Target: UPF0235 protein GL267_00605, from Acidithiobacillus (possibly one domain of it): MLPPYLRLQGDGLYLRVHVQPGAKADEITGCHGDALKIRLRARAMEGAANTALSAFLCATLHLRNSQITLVQGESARTKVLWIRAASTRTRSQLAEYATPSYPNPVHRKIR

Starting nanobody, numbered sequentially from its first residue: EVQLVESGGGVVQPGGSLRLSCVASRIIISINVMAWYRQTPGNQRDWLATIAPGGITDYADSVKGRFTVSRDNAKNTVYLQMNSLRPEDTALYYCRDKTNDYWGQGTLVTVSS

This is the structural model for those sequences.
């Protein structure tokens, strides 16, 4: 039912991501195992990738900074984020990245 | 106003154990990401452990296997069980609500022979 990178918890959800820093663009590129693969322009410097990840997800999913918190993978590529008060639209948007027909992620999509 | 009050610090011999508590008021910890940090004089606060709603946890490598974070939602309290303590664990220990960025005032742990 839900993609493996999403787990509902209360009024929010956990999002498992795999972060690839040093990319040409910020983008969601589909699945990487049980994680959502996210490429970021930010380099693999301590803290820079985590800051860029949060900013990218807030912009892409229309979240406020206080809605998203890193909970696992502080210094690892595979990370888990807690998204508090995730709307139905946010859940649906995240689930759509698992579909094979998802449009080109190089163009940042604002839904 | 929001308060996080740490307790349970003290003096312990190497190899010993302590359990720290963090009692929260004016916030509900069951819906927030809570964490433990420690600080030695002249240094930045070091992240140690995180606990999130639904029980997901993470640990810094330096404490993994020795420290366990837990929470009791009915008591609005977060715990840090510290086992196999070493002199380098001597520090002021802080509880943090990562979701809302509130900090406690700290509880001192001294590990010395």
């Amino acid at each position: 039912m839900l993609p493996p990178y999403l787990r509902l918890q209360g009024d929010g959800l956990y999002l498992r991501v795999h972060v690839q820093p040093g990319a040409k663009a910020d983008e969601i590129t589909g699945c990487h195992g049980d994680a959502l693969k996210i490429r970021l322009r930010a380099r693999a410097m301590e803290g820079a990738a985590n800051t860029a990840l949060s900013a990218f997800l807030c912009a892409t999913l229309h979240l406020r900074n206080s809605q998203i918190t890193l909970v696992q993978g502080e210094s690892a590529r595979t990370k888990v984020l807690w998204i508090r008060a995730a709307s139905t639209r946010t859940r649906s948007q995240l689930a759509e990245y698992a579909t094979p027909s998802y449009p080109n992620p190089v163009h940042r999509k604002i839904r | 106003e929001v308060q996080l009050v740490e307790s349970g610090g003290g003096v312990v011999q190497p190899g010993g154990s302590l359990r720290l508590s963090c009692v929260a008021s004016r916030i509900i910890i069951s819906i927030n990401v809570m964490a433990w940090y420690r600080q030695t004089p002249g240094n930045q606060r070091d992240w140690l452990a995180t606990i999130a709603p639904g029980g997901i946890t993470d640990y810094a490598d330096s404490v993994k296997g020795r420290f366990t974070v837990s929470r009791d939602n009915a008591k609005n309290t977060v715990y840090l069980q510290m086992n196999s303590l070493r002199p380098e664990d001597t520090a002021l220990y802080y509880c943090r609500d990562k979701t809302n960025d509130y900090w406690g005032q700290g509880t001192l742990v001294t590990v010395s022979s």

Every structure here, and every change in binding, is a computed prediction and not a measurement.

## Design 1: Pro53Phe + Gly54Lys + Ile56Phe

The starting nanobody is the first template, meaning the best design so far, against which each new one is judged. What happens when three neighbors in its CDR2 change together, two to phenylalanine and one to lysine?

The trio is predicted to bind far worse, so the template stays. In the template, Pro53 makes a backbone hydrogen bond to the target's Tyr14 and rests against its Trp82, Gly54 lies near the target's Gln9 and Tyr14, and Ile56 covers Tyr14 and Gln72. With the mutations, the model no longer finds a reliable placement on the target. All three new side chains are larger, so crowding is a plausible cause, but the design cannot show which mutation matters most.

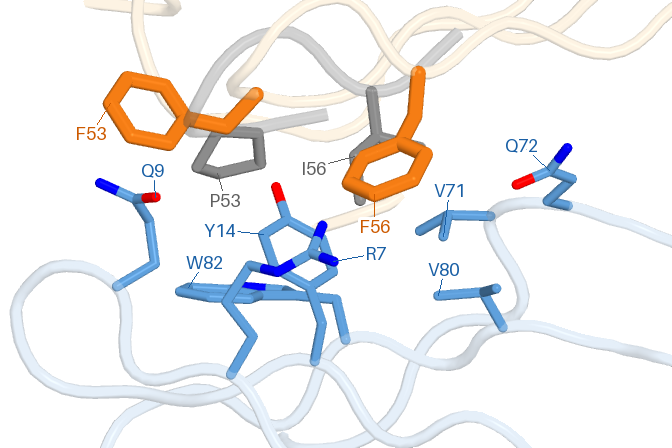
Close-up of Pro53Phe and Ile56Phe, with the old side chains in gray, the new ones in orange and target residues including Tyr14, Val71, Gln72 and Trp82 in blue. These views use one predicted model apiece and draw its polar contacts as dashes; only those that persist from model to model count as bonds in the text.

## Design 2: Pro53Asn

Does position 53 in CDR2 need its proline, or will a small polar asparagine do?

Asparagine is predicted to be harmless: binding comes out about the same, and the template is kept. The backbone hydrogen bond from residue 53 to the target's Tyr14 survives, while the contact with the target's Trp82 disappears. That contact probably contributes little here, since losing it costs almost nothing in the prediction.

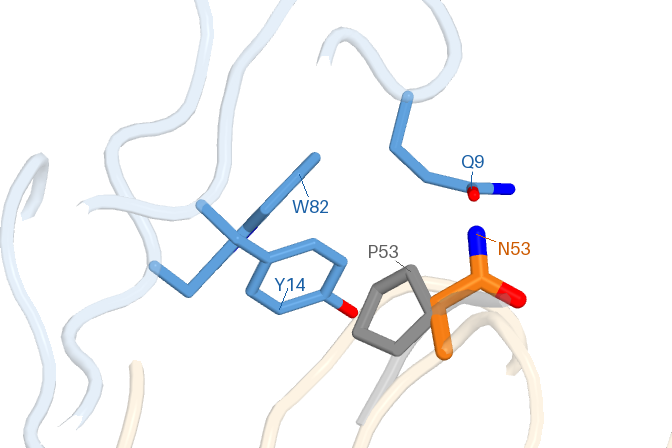
Close-up of Pro53Asn, with target residues Gln9, Tyr14 and Trp82 drawn.

## Design 3: Lys98Tyr

Lys98 sits in CDR3. Can a tyrosine, also long but aromatic and uncharged, take its place?

The swap is computed to be strongly unfavorable, and the template does not change. Lys98 lies against the target's Thr69, and its side chain hydrogen-bonds to the backbone of the target's Leu70. With Tyr98 the model loses its dependable fit on the target. A likely reason is that a rigid aromatic ring cannot replace a flexible, charged chain at this spot.

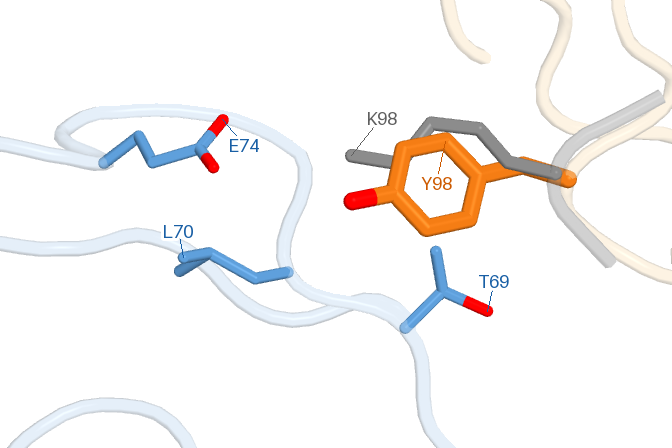
Close-up of Lys98Tyr, with target residues Thr69, Leu70 and Glu74 drawn.

## Design 4: Thr50Ser

What does removing one methyl group from Thr50, in CDR2, do to the interface?

Very little: the modelled interaction is about as strong as before, and the template stays. Both threonine and serine only graze the target's Val71. Elsewhere the binder's Ile31 picks up a contact with the target's Arg84, with no clear benefit. Such a small change at the edge of a contact would be expected to matter little.

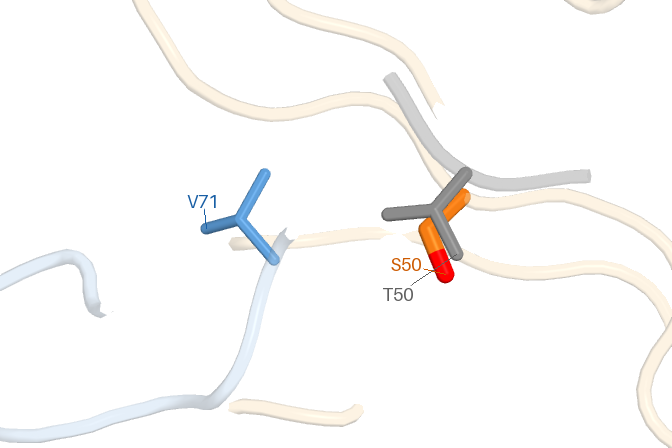
Close-up of Thr50Ser, with target residue Val71 drawn.

## Design 5: Ala52Thr

Ala52, in CDR2, has one of the smallest side chains available. How does a slightly larger, polar threonine fare there?

It is predicted to be very harmful, and the template is unchanged. Ala52 nestles against the target's Tyr14 and Val71. Once threonine is in place, the model cannot settle the nanobody on its site with any confidence. Either the extra size or the added polarity could be to blame, and this design alone cannot tell them apart.

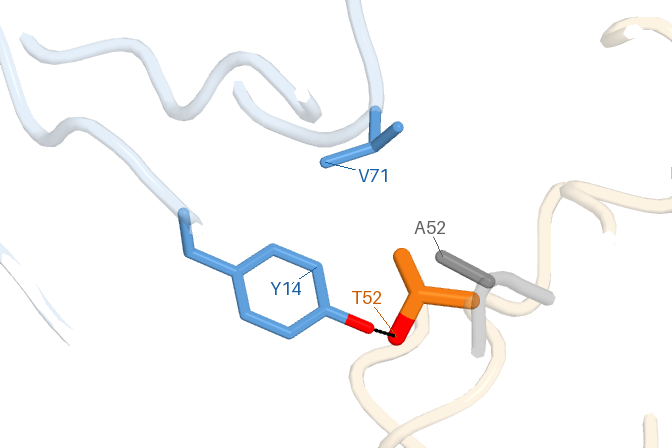
Close-up of Ala52Thr, with target residues Tyr14 and Val71 drawn.

## Design 6: Ala52Leu

If polarity were the problem at position 52, a greasy leucine should do better. Does it?

No, leucine is also predicted to bind far worse, so alanine remains in the template. The contacts with the target's Tyr14 and Val71 are again lost along with a trustworthy placement. Since leucine is hydrophobic, polarity cannot be the whole story, and size becomes the simpler inference.

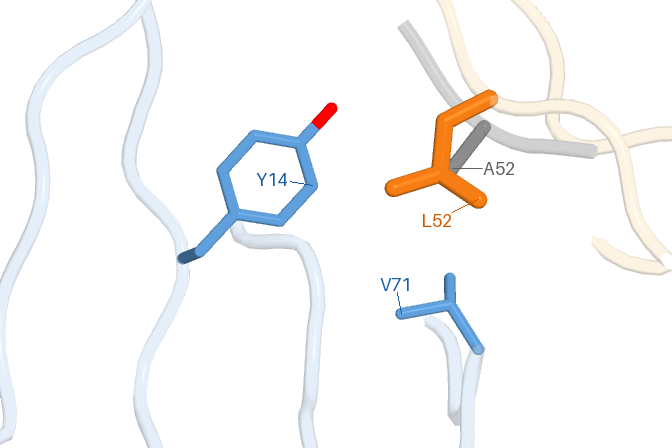
Close-up of Ala52Leu, with target residues Tyr14 and Val71 drawn.

## Design 7: Pro53Trp + Ile56Met + Lys98Gly

Here two CDR2 residues become tryptophan and methionine, while Lys98 in CDR3 is cut back to glycine. What is the combined effect?

The modelled interaction gets far weaker, and the template holds. The contacts of Pro53 and Ile56 with the target's Tyr14, Gln72 and Trp82, and those of Lys98 with its Thr69 and Leu70, no longer belong to any well-defined arrangement. Glycine has no side chain with which to replace lysine's hydrogen bond, which may contribute, but the three effects cannot be separated.

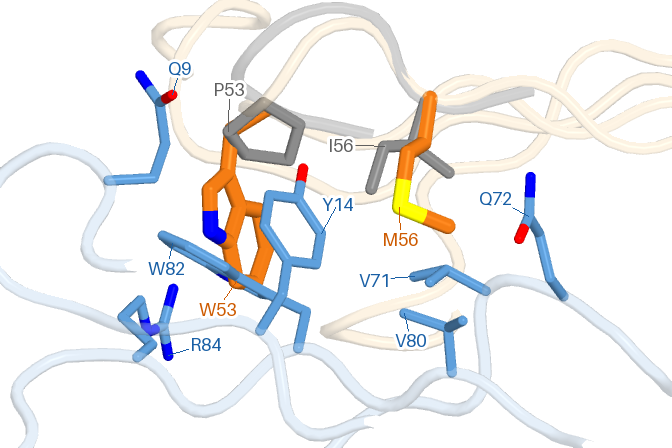
Close-up of Pro53Trp and Ile56Met, laid onto the earlier design's pose, with target residues including Tyr14, Val71, Gln72 and Trp82 drawn.

## Design 8: Thr99Glu

Thr99, in CDR3, lies close to the target's Ser66, Thr69 and Arg84 without much contact. What does a negatively charged glutamate do there?

It is predicted to bind far better, and Thr99Glu is carried forward in a new template. Glu99 forms a salt bridge with the target's Arg84, and the binder's Ile31 gains a backbone hydrogen bond to the same arginine. The likely reason is simple: opposite charges attract, and threonine had no charge to offer.

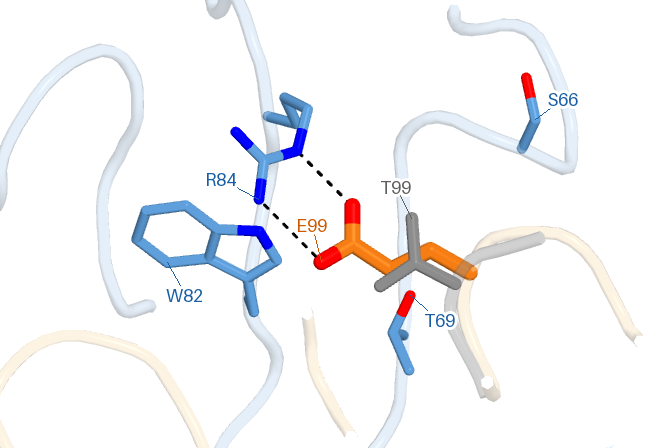
Close-up of Thr99Glu, with target residues Ser66, Thr69, Trp82 and Arg84 drawn.

## Design 9: Thr57Phe

Thr57 is in CDR2. What follows from giving it a large aromatic side chain?

Phenylalanine is computed to be favorable, and it joins Glu99 in the template. Residue 57 holds the target's Gln72 through its backbone, and that hydrogen bond is there before and after. The new ring has no listed contact with the target. The one gain is next door, where the binder's Ile56 now also touches the target's Val71. The contacts therefore explain the improvement only in part.

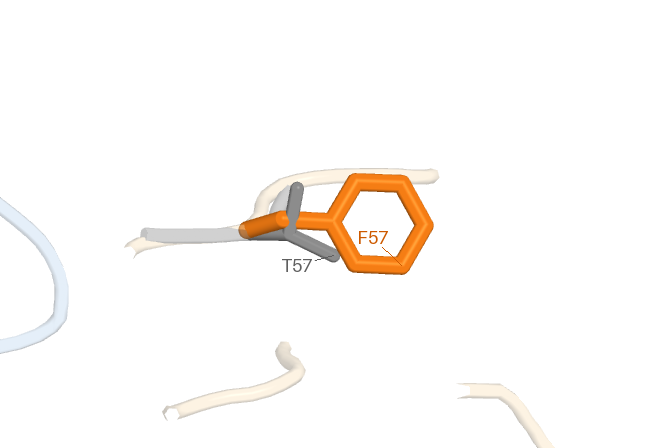
Close-up of Thr57Phe, where no target residue is close enough to be drawn.

## Design 10: Pro53His

Position 53 returns, this time with histidine, which is both aromatic and polar. Is it an improvement on proline?

On its own, His53 is predicted to bind worse, and the template keeps proline. Yet the local contacts look richer: the backbone bond to the target's Tyr14 remains, the side chain adds its own hydrogen bond to Tyr14, and the ring touches both Tyr14 and Trp82. Around the target's Arg84, the binder's Asn100 gains a hydrogen bond while Ile31 loses its backbone one. That loss may count, but the contacts do not clearly explain the result.

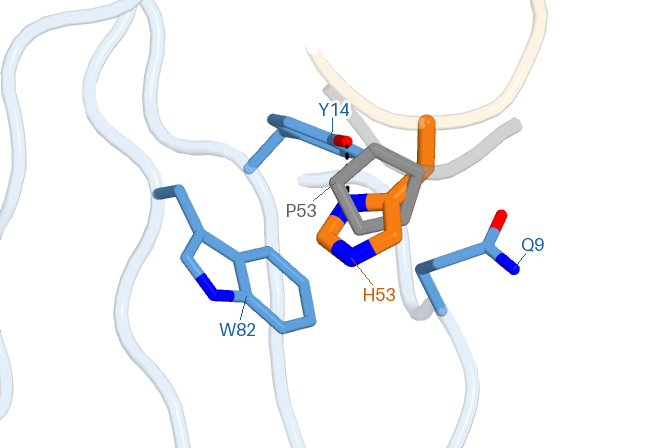
Close-up of Pro53His, with target residues Gln9, Tyr14 and Trp82 drawn.

## Design 11: Ala52Ile

Isoleucine is hydrophobic and branched close to the backbone. Can it replace Ala52 in the improved template?

It is predicted to be very harmful, and the template stays. As with threonine and leucine, the model loses its reliable fit, and with it alanine's contacts with the target's Tyr14 and Val71. All three replacements are larger than alanine, which strengthens the inference that there is little spare room here.

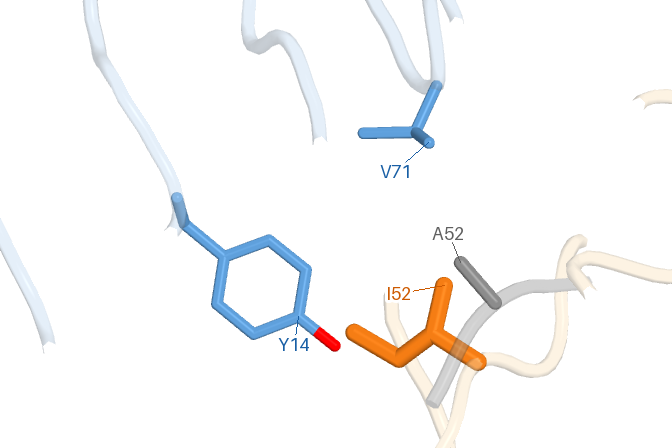
Close-up of Ala52Ile, with target residues Tyr14 and Val71 drawn.

## Design 12: Glu99Leu

What if Glu99 in CDR3 gives way to leucine, similar in size but uncharged and greasy?

The modelled interaction gets far weaker, so glutamate stays. Glu99 has a salt bridge with the target's Arg84, a hydrogen bond to its Trp82, and contacts with Thr69 and Trp82. Leu99 still touches the target's Thr69 and Arg84, but both polar links are gone. Charge and polarity thus seem to matter more here than simply filling space.

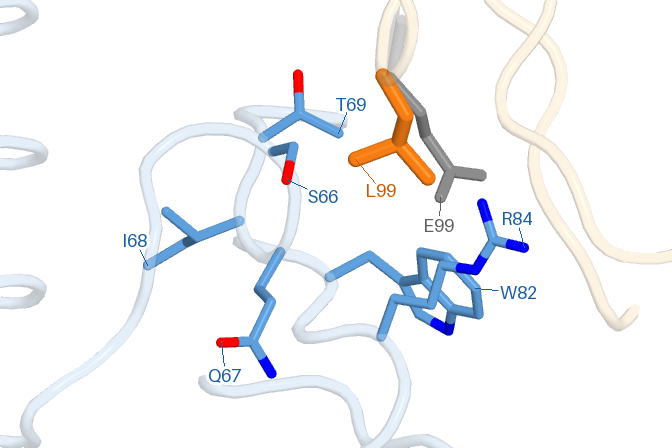
Close-up of Glu99Leu, with target residues including Thr69, Trp82 and Arg84 drawn.

## Design 13: Ile56Tyr

Ile56 sits in the middle of CDR2's contacts. Does a tyrosine, with its ring and hydroxyl group, suit the place?

By itself the mutation is predicted to be harmless, with binding about the same, and the template is kept. Tyr56 gains a hydrogen bond to the target's Arg7 and a contact with its Val80, keeps Tyr14 and Val71, and gives up Gln72. The binder's Asp58 adds a hydrogen bond to the backbone of the target's Glu74, while Pro53 lets go of Trp82. Gains and losses may roughly cancel.

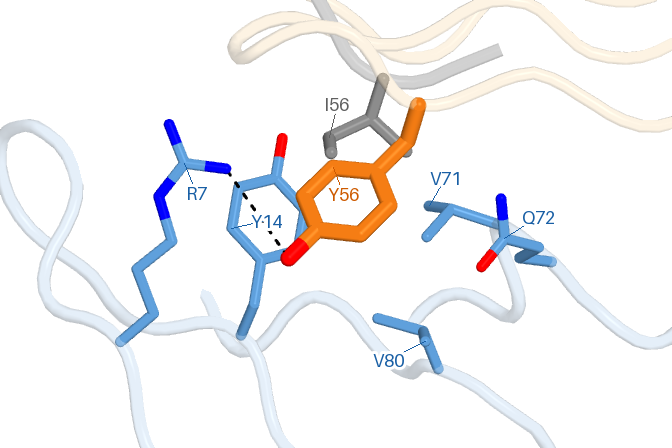
Close-up of Ile56Tyr, with target residues Arg7, Tyr14, Val71, Gln72 and Val80 drawn.

## Design 14: Ala52Met + Pro53Ser + Asp58Tyr

Three CDR2 positions change at once: 52 grows, 53 shrinks, and 58 trades a negative charge for an aromatic ring. How does the design fare?

It is computed to be strongly unfavorable, leaving the template as it is. The model again gives no dependable placement. Asp58 had been hydrogen-bonding to the backbone of the target's Gly73, and Ala52 had been resting on Tyr14 and Val71. Methionine's size fits the earlier pattern at position 52, but the blame cannot be assigned to one mutation.

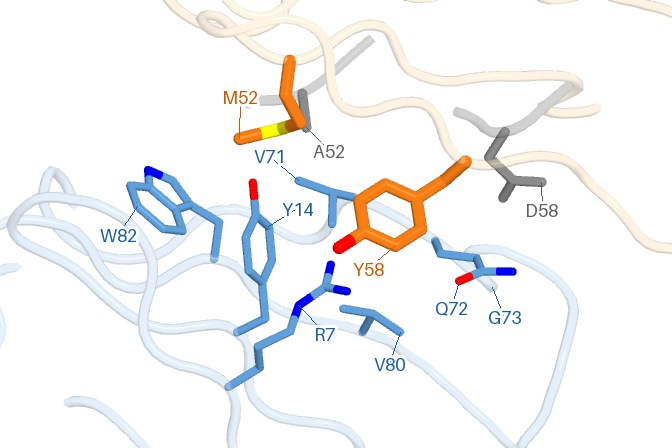
Close-up of Ala52Met and Asp58Tyr, with target residues including Tyr14, Val71, Gln72 and Gly73 drawn.

## Design 15: Ile31Asp + Pro53His + Ile56Tyr

His53 and Tyr56 have each been tried alone. What happens when they are combined, with Ile31 in CDR1 also becoming aspartate?

Together they are predicted to bind better, and all three enter the template. His53 hydrogen-bonds to the target's Tyr14 through both backbone and side chain, and touches Trp82. Tyr56 reaches the target's Arg7 with a hydrogen bond and spans Tyr14, Val71, Gln72 and Val80. Asp31 has no lasting contact, although Glu99 now adds a backbone bond to the target's Arg84. The two aromatic residues may support each other, but Asp31 was never tested alone, so the credit stays shared.

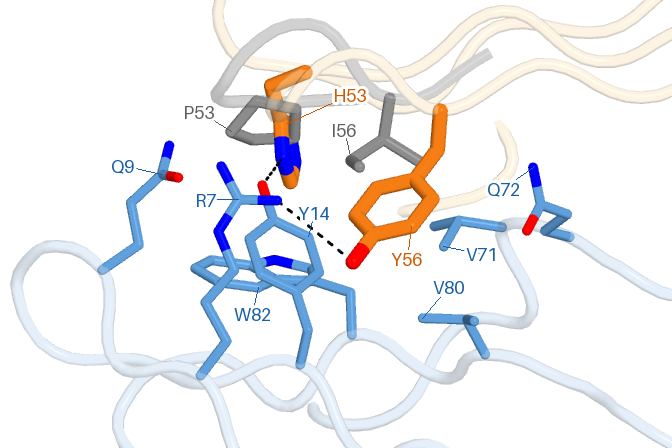
Close-up of Pro53His and Ile56Tyr, with target residues including Arg7, Tyr14, Val71 and Trp82 drawn.

## Design 16: Val33Ile + His53Asp + Tyr56Phe

Now Val33 in CDR1 grows by one carbon, His53 becomes aspartate, and Tyr56 loses only its hydroxyl group. What is the result?

The combination is predicted to be very harmful, and the template stays. Ile33 gains a contact with the target's Trp82. Asp53 bonds to the target's Gln9, but loses the histidine side chain's hold on Tyr14 and Trp82. Phe56 still touches Arg7 but cannot hydrogen-bond to it. Glu99 also loses its backbone bond to Arg84. Fewer polar links is a reasonable explanation, though not one that singles out a mutation.

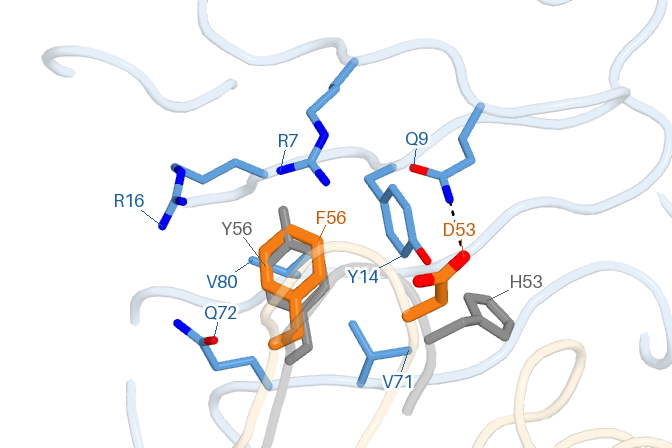
Close-up of His53Asp and Tyr56Phe, with target residues including Arg7, Gln9, Tyr14 and Val71 drawn.

## Design 17: Tyr56His

Can histidine, a smaller and more polar ring, do tyrosine's work at position 56?

Not fully: it is predicted to bind worse, and tyrosine stays. His56 keeps the hydrogen bond to the target's Arg7, adds one to Gln72, and still touches Tyr14, Val71 and Val80. However, the neighboring Phe57 loses its backbone bond to Gln72. The smaller ring may cover this patch less well.

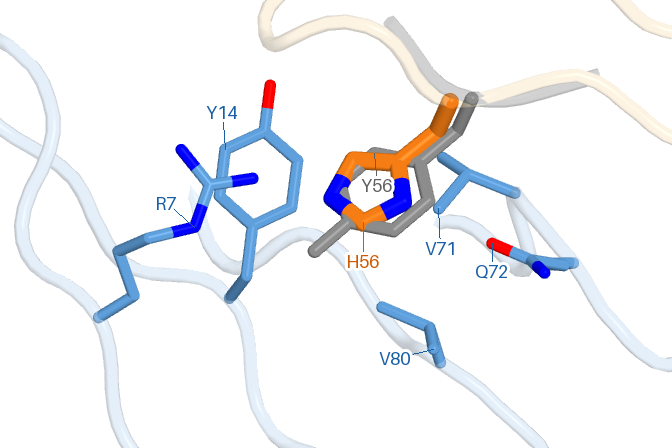
Close-up of Tyr56His, with target residues Arg7, Tyr14, Val71, Gln72 and Val80 drawn.

## Design 18: Asp58Asn

Asparagine has nearly the same size and shape as aspartate but no charge. Is that close enough at position 58 in CDR2?

It is predicted to bind far worse, and the template is unchanged. Asp58 touches the target's Gln72, and its side chain hydrogen-bonds to the backbone of Gly73 and Glu74. With asparagine the model no longer places the nanobody reliably. Because size barely changes, the negative charge itself is probably important.

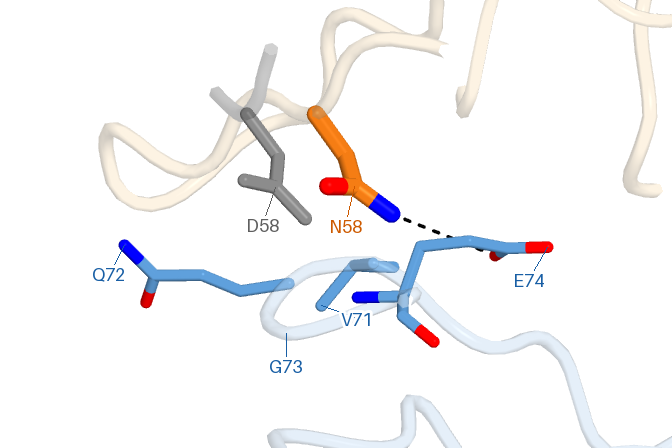
Close-up of Asp58Asn, with target residues Val71, Gln72, Gly73 and Glu74 drawn.

## What this target wants from a binder

The overall best is the design that brought in Ile31Asp + Pro53His + Ile56Tyr, on top of Thr99Glu and Thr57Phe. It is predicted to bind far better than the starting nanobody: EVQLVESGGGVVQPGGSLRLSCVASRIIISDNVMAWYRQTPGNQRDWLATIAHGGYFDYADSVKGRFTVSRDNAKNTVYLQMNSLRPEDTALYYCRDKENDYWGQGTLVTVSS

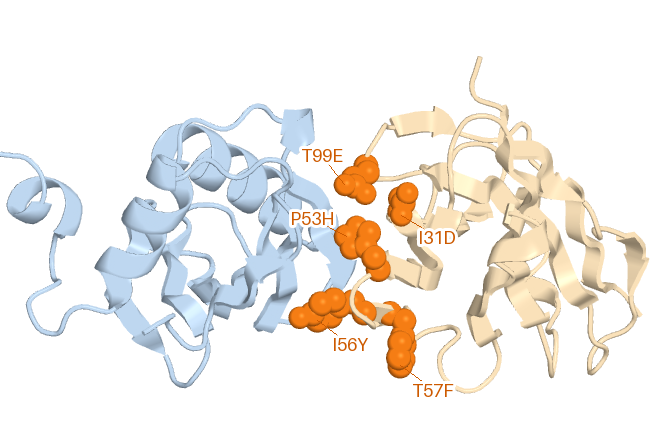
The whole final complex, with the target in pale blue, the binder in pale orange and the side chains that differ from the start as orange spheres.

In CDR3, the predictions favor a negative charge at position 99, facing the target's Arg84: glutamate far outperforms both threonine and leucine. They also favor keeping Lys98, which in the final model bonds to the backbone of Leu70 and forms a salt bridge with the target's Glu74. Tyrosine fails there alone, and glycine fails in company.

In CDR2, position 52 should stay small. Threonine, leucine and isoleucine each fail alone, and methionine fails within a combination. Position 58 should keep its aspartate, since even asparagine loses the fit. At position 57, phenylalanine improves on threonine, for reasons the contacts only partly show.

Positions 53 and 56 depend on their surroundings. Histidine at 53 is unfavorable alone but part of the best combination, while asparagine merely matches proline. Tyrosine at 56 matches isoleucine alone, belongs to that same combination, and outperforms histidine. It offers a broad ring for Tyr14, Val71 and Val80 plus a hydrogen bond to Arg7. What Asp31 adds remains open.

The predictions advise against bulk at position 52, loss of charge at 58, 98 or 99, and judging 53 or 56 from single mutations alone.